# Editing a nanobody against an Acidilobus plasmid stabilization protein

The target was a plasmid stabilization protein from Acidilobus.

Target sequence: MSAYKHEAVVRESFEKTFRKLEDEVKERVRKRVEELLQGQAFWKPLRGPLRGLKATRVGKWRIIFSDKKPCVIDLLYLSPRETAYERL

Starting nanobody, numbered sequentially along the chain: QVQLQESGGGLVQAGGSLRLSCAASEHLSSGWAMGWFRQAPGKEREFVAAIRWGSGSTYYADSVKGRFTISRDNAKRTQYLQMSSLKPEDTAVYYCAANFLSLNPGDPSSADYWGQGTQVTVSS

All structures and binding effects here are model predictions, and experiments might show something different.

## F100A, L101E and S102I

The first mutant carried three CDR3 edits: F100A, L101E and S102I. Phe100 had rested against the target's Phe18, Arg30, Val33 and Glu34, and Leu101 against its Val10, Phe14, Val33 and Leu75, while Ser102 only grazed its Glu15 and Arg19.

The mutant ranked worse and could not be placed reliably. Removing a ring and pushing a charge into a hydrophobic patch were both plausible costs, though their effects could not be separated.

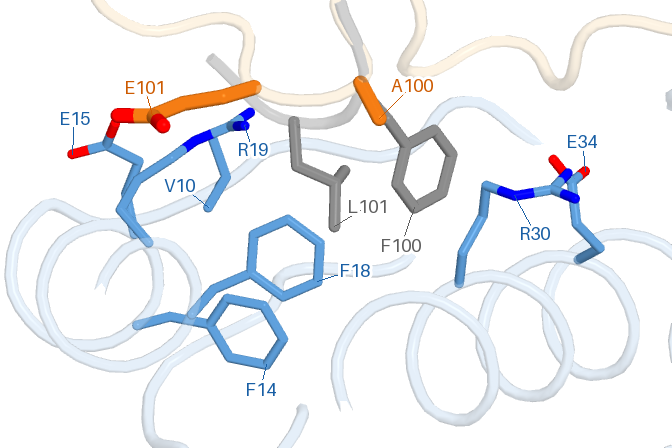
L101E and F100A overlaid on the earlier pose near the target's Val10, Phe18 and Arg30, with old side chains gray, new ones orange and target residues blue. Each close-up shows one of several predicted models, with close polar atoms joined by dashes; some don't hold up in repeat predictions, and the text doesn't count them.

## L28V

L28V shortened a CDR1 residue that had no lasting contact with the target. Predicted affinity fell, and the binding position became uncertain. The contacts offered no explanation, although Leu28 may have supported the loop's shape.

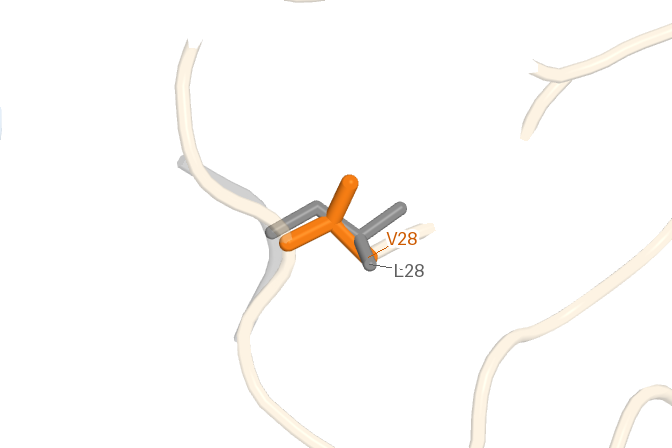
L28V overlaid on the earlier pose, with no target residue close enough to draw.

## S102T

S102T added a methyl group to the serine at the fringe of the target's Glu15 and Arg19. The edit was predicted to be tolerated, ranking about level with the starting design, and was not kept. Thr102 and the backbone of the binder's Leu103 both formed hydrogen bonds to Glu15. These may have added little because they merely replaced bonds to water.

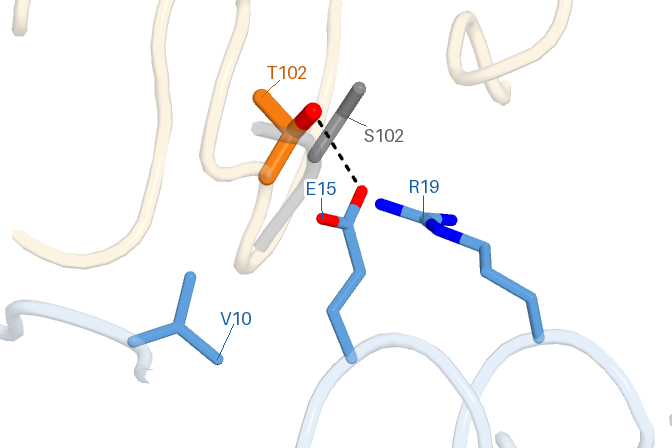
S102T beside the target's Val10, Glu15 and Arg19.

## G31D

G31D put an acidic side chain on a CDR1 glycine that lightly brushed the target's Ala8 and Leu37. The mutant was expected to be a weaker binder, and no dependable pose emerged. There was perhaps too little room for a side chain, especially a charged one beside nonpolar groups.

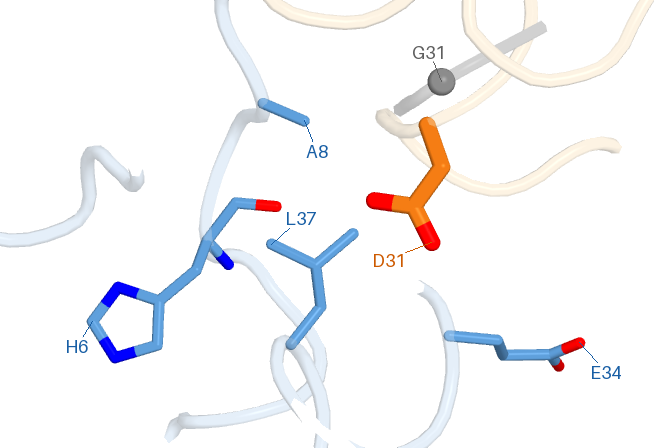
G31D near the target's His6, Ala8, Glu34 and Leu37.

## S29A, S102M and D112Y

This mutant combined S29A, S102M and D112Y. Ser29 had hydrogen-bonded to the target's Glu34, Ser102 had skimmed its Glu15 and Arg19, and Asp112 had formed a salt bridge with that arginine.

Together the edits were predicted to be damaging, and left the pose unresolved. Losing the hydroxyl and the negative charge could each have contributed.

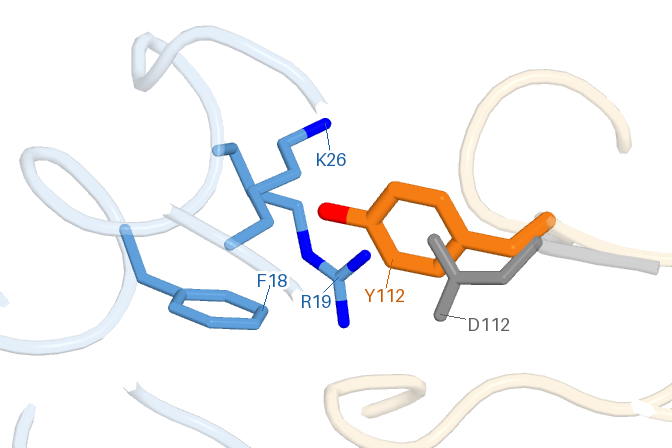
D112Y overlaid on the earlier pose near the target's Phe18, Arg19 and Lys26.

## S29Y

S29Y replaced the serine bonded to the target's Glu34 with tyrosine. It ranked worse, with no trustworthy placement. Tyrosine carries its hydroxyl much farther from the backbone, so the site probably needed a short hydrogen-bond donor.

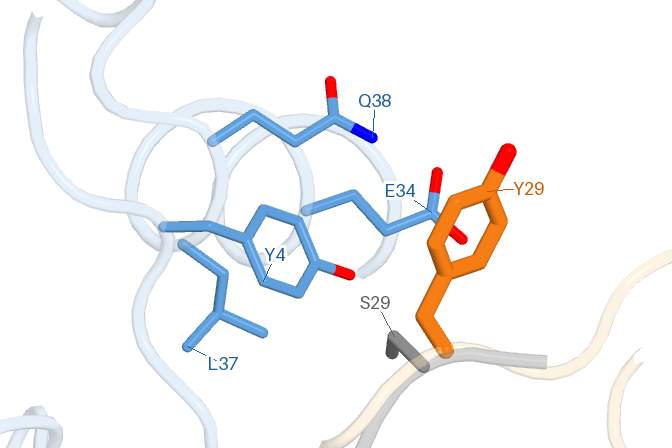
S29Y near the target's Tyr4, Glu34, Leu37 and Gln38.

## D112Q

D112Q exchanged the aspartate paired with the target's Arg19 for a longer, neutral amide. Predicted affinity dropped, and the docking was uncertain. Glutamine can hydrogen-bond but cannot form a salt bridge, which suggested that this charge pair mattered.

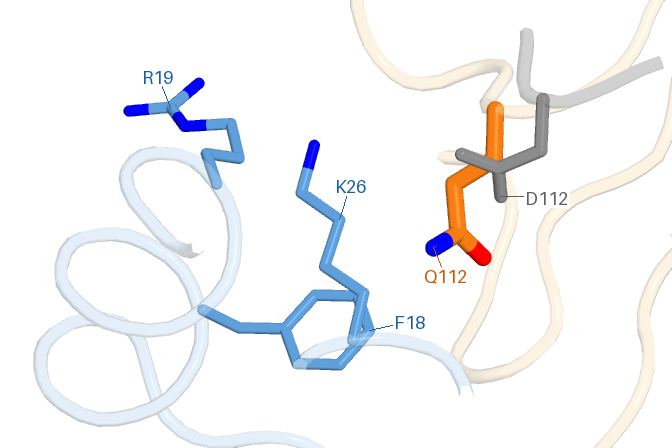
D112Q near the target's Phe18, Arg19 and Lys26.

## S30G, F100Y and L103A

S30G, F100Y and L103A were made together. Ser30 had touched the target's Glu7 and bonded to the backbone of its His6 and Ala8. Phe100 had lain among the target's Phe18, Arg30, Val33 and Glu34, and Leu103 against its Val10, Glu12 and Glu15.

The mutant was expected to be a stronger binder and became the best design so far. Tyr100 stayed against Phe18 and Arg30, kept a backbone bond to the target's Arg19, and added hydrogen bonds to Glu34 and the Arg30 backbone. Gly30 bonded to Ala8 backbone to backbone, while Ala103 touched Glu12 and bonded to Glu15 through its backbone.

The binder's Arg52 gained a salt bridge and its Ser55 a hydrogen bond, both with Glu7, though its Trp32 lost contact with Arg30 and Glu34. The smaller side chains may have let the loops settle closer, but no single edit could be credited.

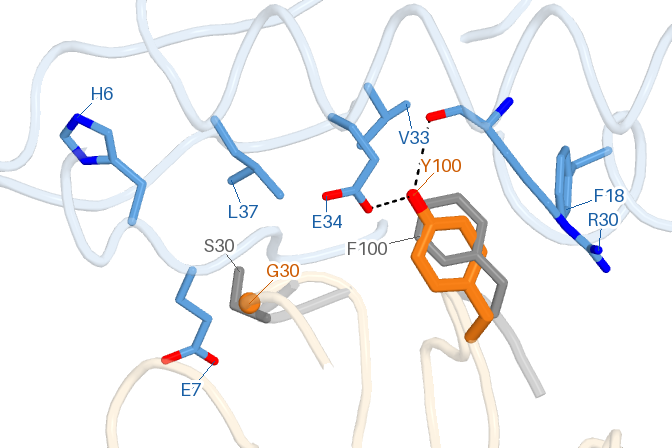
F100Y and S30G with the target's His6, Glu7, Phe18, Arg30 and Glu34.

## L101P

L101P altered the leucine now nestled among the target's Val10, Phe18, Val33 and Leu75. The mutant ranked far worse than the best design so far and found no convincing pose. Proline probably could not fill this hydrophobic patch, and may also have distorted the loop.

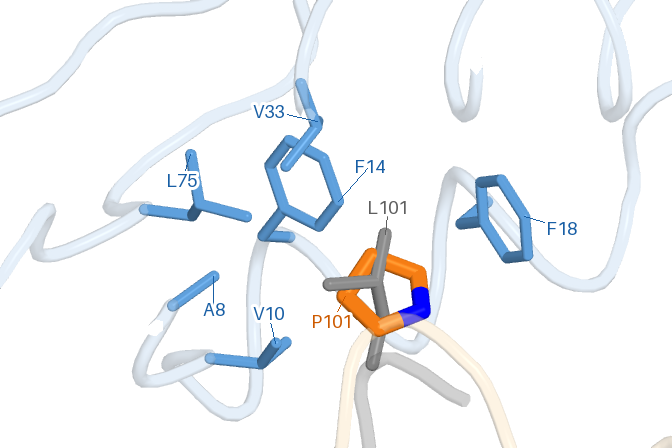
L101P among the target's Val10, Phe14, Phe18, Val33 and Leu75.

## Y100R and D112E

Y100R replaced the ring lying against the target's Phe18 and Arg30 and bonded to its Glu34, while D112E lengthened the acid paired with its Arg19.

Predicted affinity fell. Arg100 formed a salt bridge with the target's Glu27 but sat near the like-charged Arg30. Glu112 left Arg19 for Arg30, which brought it close to the like-charged Glu27. The binder's Leu101 also lost the target's Leu75. The new pairs apparently could not offset the repulsion and lost contacts.

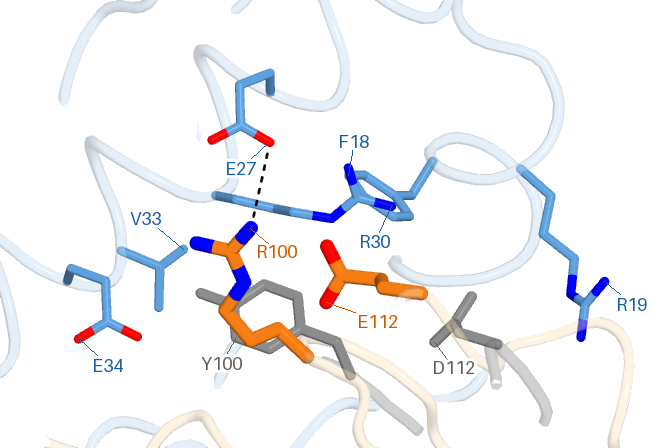
Y100R and D112E near the target's Phe18, Arg19, Glu27, Arg30 and Glu34.

## Y100W

Y100W enlarged the ring beside the target's Phe18 and Arg30, removing the hydroxyl bonded to its Glu34. The edit was predicted to be damaging, and the complex could not be modelled with confidence. Tryptophan was probably too bulky, or unable to reproduce that bond.

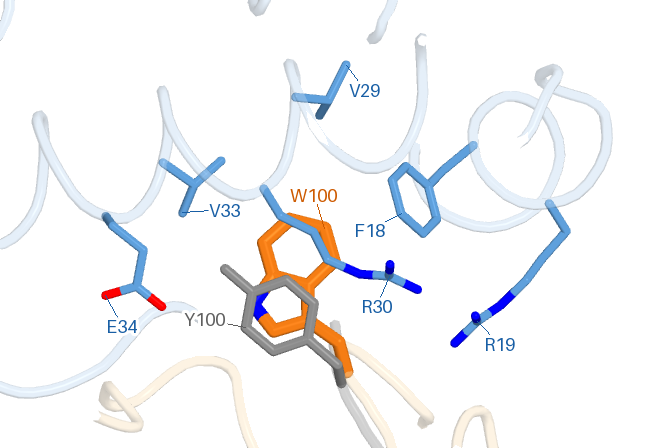
Y100W among the target's Phe18, Arg30, Val33 and Glu34.

## S102P

S102P changed the serine that lay loosely by the target's Val10, Glu15 and Arg19. It ranked better and was carried forward. Pro102 itself only brushed Val10 and Glu15, but the binder's Ala103 now also leaned on Glu15. Proline restricts the backbone and may have held CDR3 in a suitable shape, something threonine would not do.

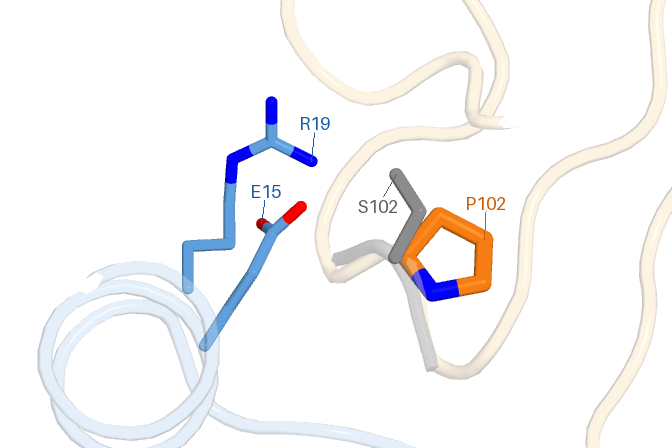
S102P beside the target's Glu15 and Arg19.

## S110E

S110E placed an acid on the CDR3 residue whose backbone bonded to the target's Arg19. The mutant was expected to be a much weaker binder, and its position was poorly defined. Despite the arginine nearby, the longer side chain probably crowded the target's Glu15, with charge repulsion a possible further cost.

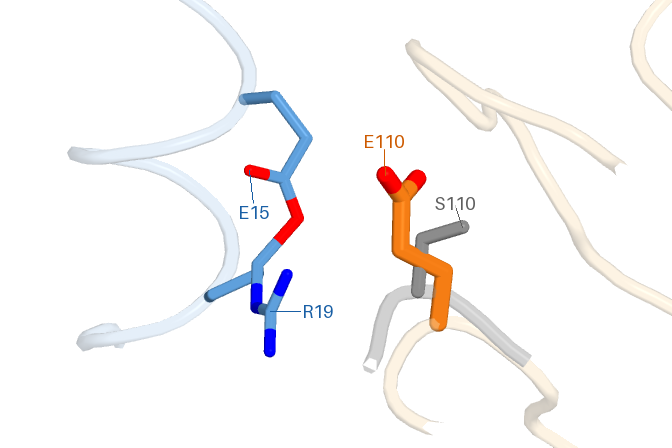
S110E near the target's Glu15 and Arg19.

## N99M

N99M made a CDR3 residue with no stable target contact more hydrophobic. It was predicted to be advantageous and joined the best design so far. Met99 also stayed clear of the target, but the binder's Ser110 gained a hydrogen bond to the target's Glu15, while Leu101 lost touch with the target's Phe18. The benefit was presumably indirect, perhaps through the loop's internal packing.

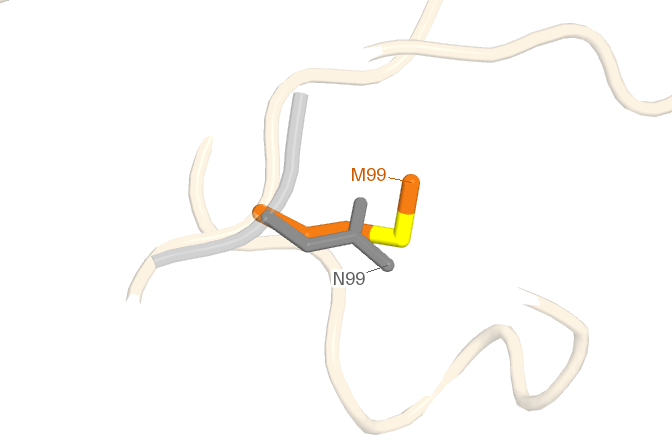
N99M, with no target residue within drawing range.

## S110Q

S110Q lengthened the serine that now bonded to the target's Glu15 as well as its Arg19. Predicted affinity fell sharply. Gln110 kept the backbone bond to Arg19 but merely pressed against Glu15. Although Leu101 regained the target's Phe18, the binder's Ala103 lost its Glu12 contact and its bond to Glu15. Since neutral glutamine and acidic glutamate both fared badly, size was the likely shared problem.

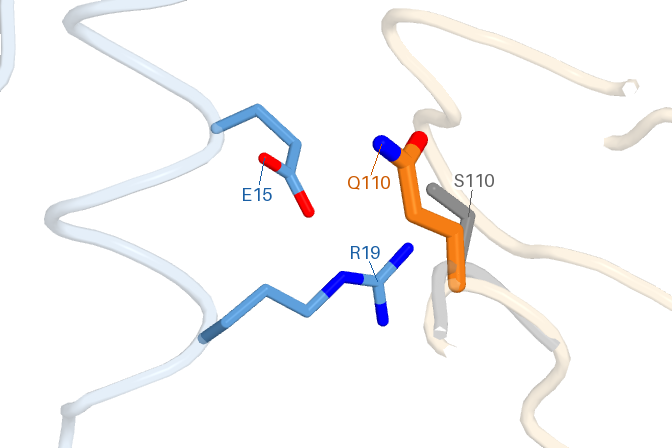
S110Q near the target's Glu15 and Arg19.

## G31V and Y100F

G31V added bulk to the glycine skirting the target's Ala8 and Leu37, and Y100F removed the hydroxyl bonded to its Glu34 and Arg30 backbone.

The mutant ranked far worse, without a reliable pose. Crowding at position 31 would fit the G31D result, and phenylalanine had been workable in the starting design, but the lost hydrogen bonds could also have mattered.

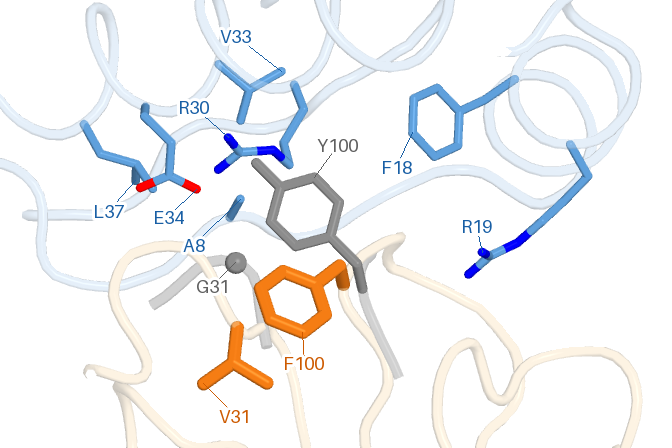
Y100F and G31V overlaid on the earlier pose near the target's Ala8, Phe18, Arg30, Glu34 and Leu37.

## G54L and G106S

G54L and G106S gave side chains to two glycines. Gly54, in CDR2, had just reached the target's His6, and Gly106, in CDR3, had made no persistent contact.

Predicted affinity rose, and both edits were kept. Leu54 lay along the target's Lys5, His6 and Glu7, Ser106 stayed off the target, and the binder's Leu101 regained the target's Phe18. The added CDR2 surface was a plausible cause, though neither edit was tested alone.

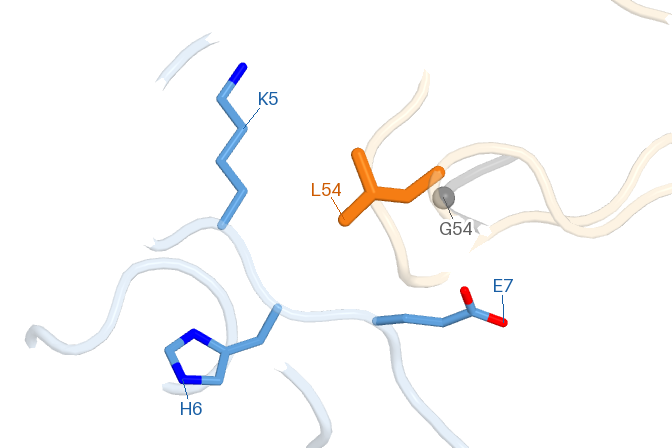
G54L beside the target's Lys5, His6 and Glu7.

## The final design

The best design overall carried S30G, G54L, N99M, F100Y, S102P, L103A and G106S. It ranked far better than the start, and its interface was predicted with confidence.

Final sequence: QVQLQESGGGLVQAGGSLRLSCAASEHLSGGWAMGWFRQAPGKEREFVAAIRWLSGSTYYADSVKGRFTISRDNAKRTQYLQMSSLKPEDTAVYYCAAMYLPANPSDPSSADYWGQGTQVTVSS

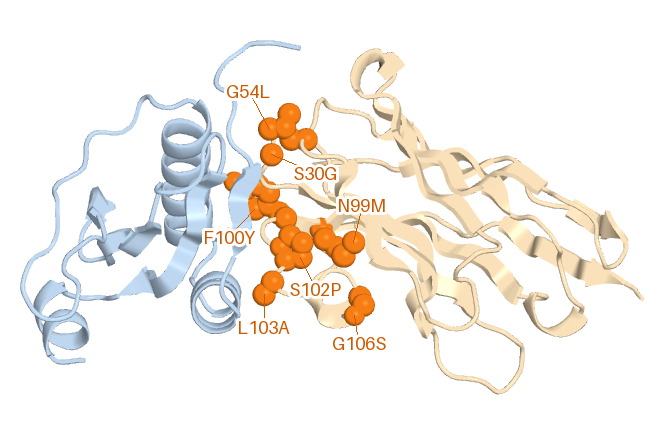
The final complex, with the target pale blue, the binder pale orange and side chains that differ from the start as orange spheres.

## What this target wants from a binder

The predictions favored a hydrophobic center with short polar side chains around it. In the binder's CDR3, Leu101 covered the target's Val10, Phe18, Val33 and Leu75, and Tyr100 lay against its Phe18 and Arg30 while bonding to its Glu34. The binder's Ser110 and Asp112 held the target's Glu15 and Arg19, and its Pro102 and Met99 seemed to help through loop shape.

In CDR1, the favored design kept Ser29 for the target's Glu34 and Gly31 beside its Leu37. Gly30 and Ala103, introduced alongside Tyr100, made backbone bonds to the target's Ala8 and Glu15, respectively. In CDR2, Arg52, Leu54 and Ser55 engaged the target's stretch from Lys5 to Glu7.

The predictions argued against longer side chains at binder position 110 and proline at 101 most strongly. They also disfavored bulk at 29 or 31, tryptophan at 100, valine at 28, losing the aspartate at 112, and new charges placed beside hydrophobic groups or like charges.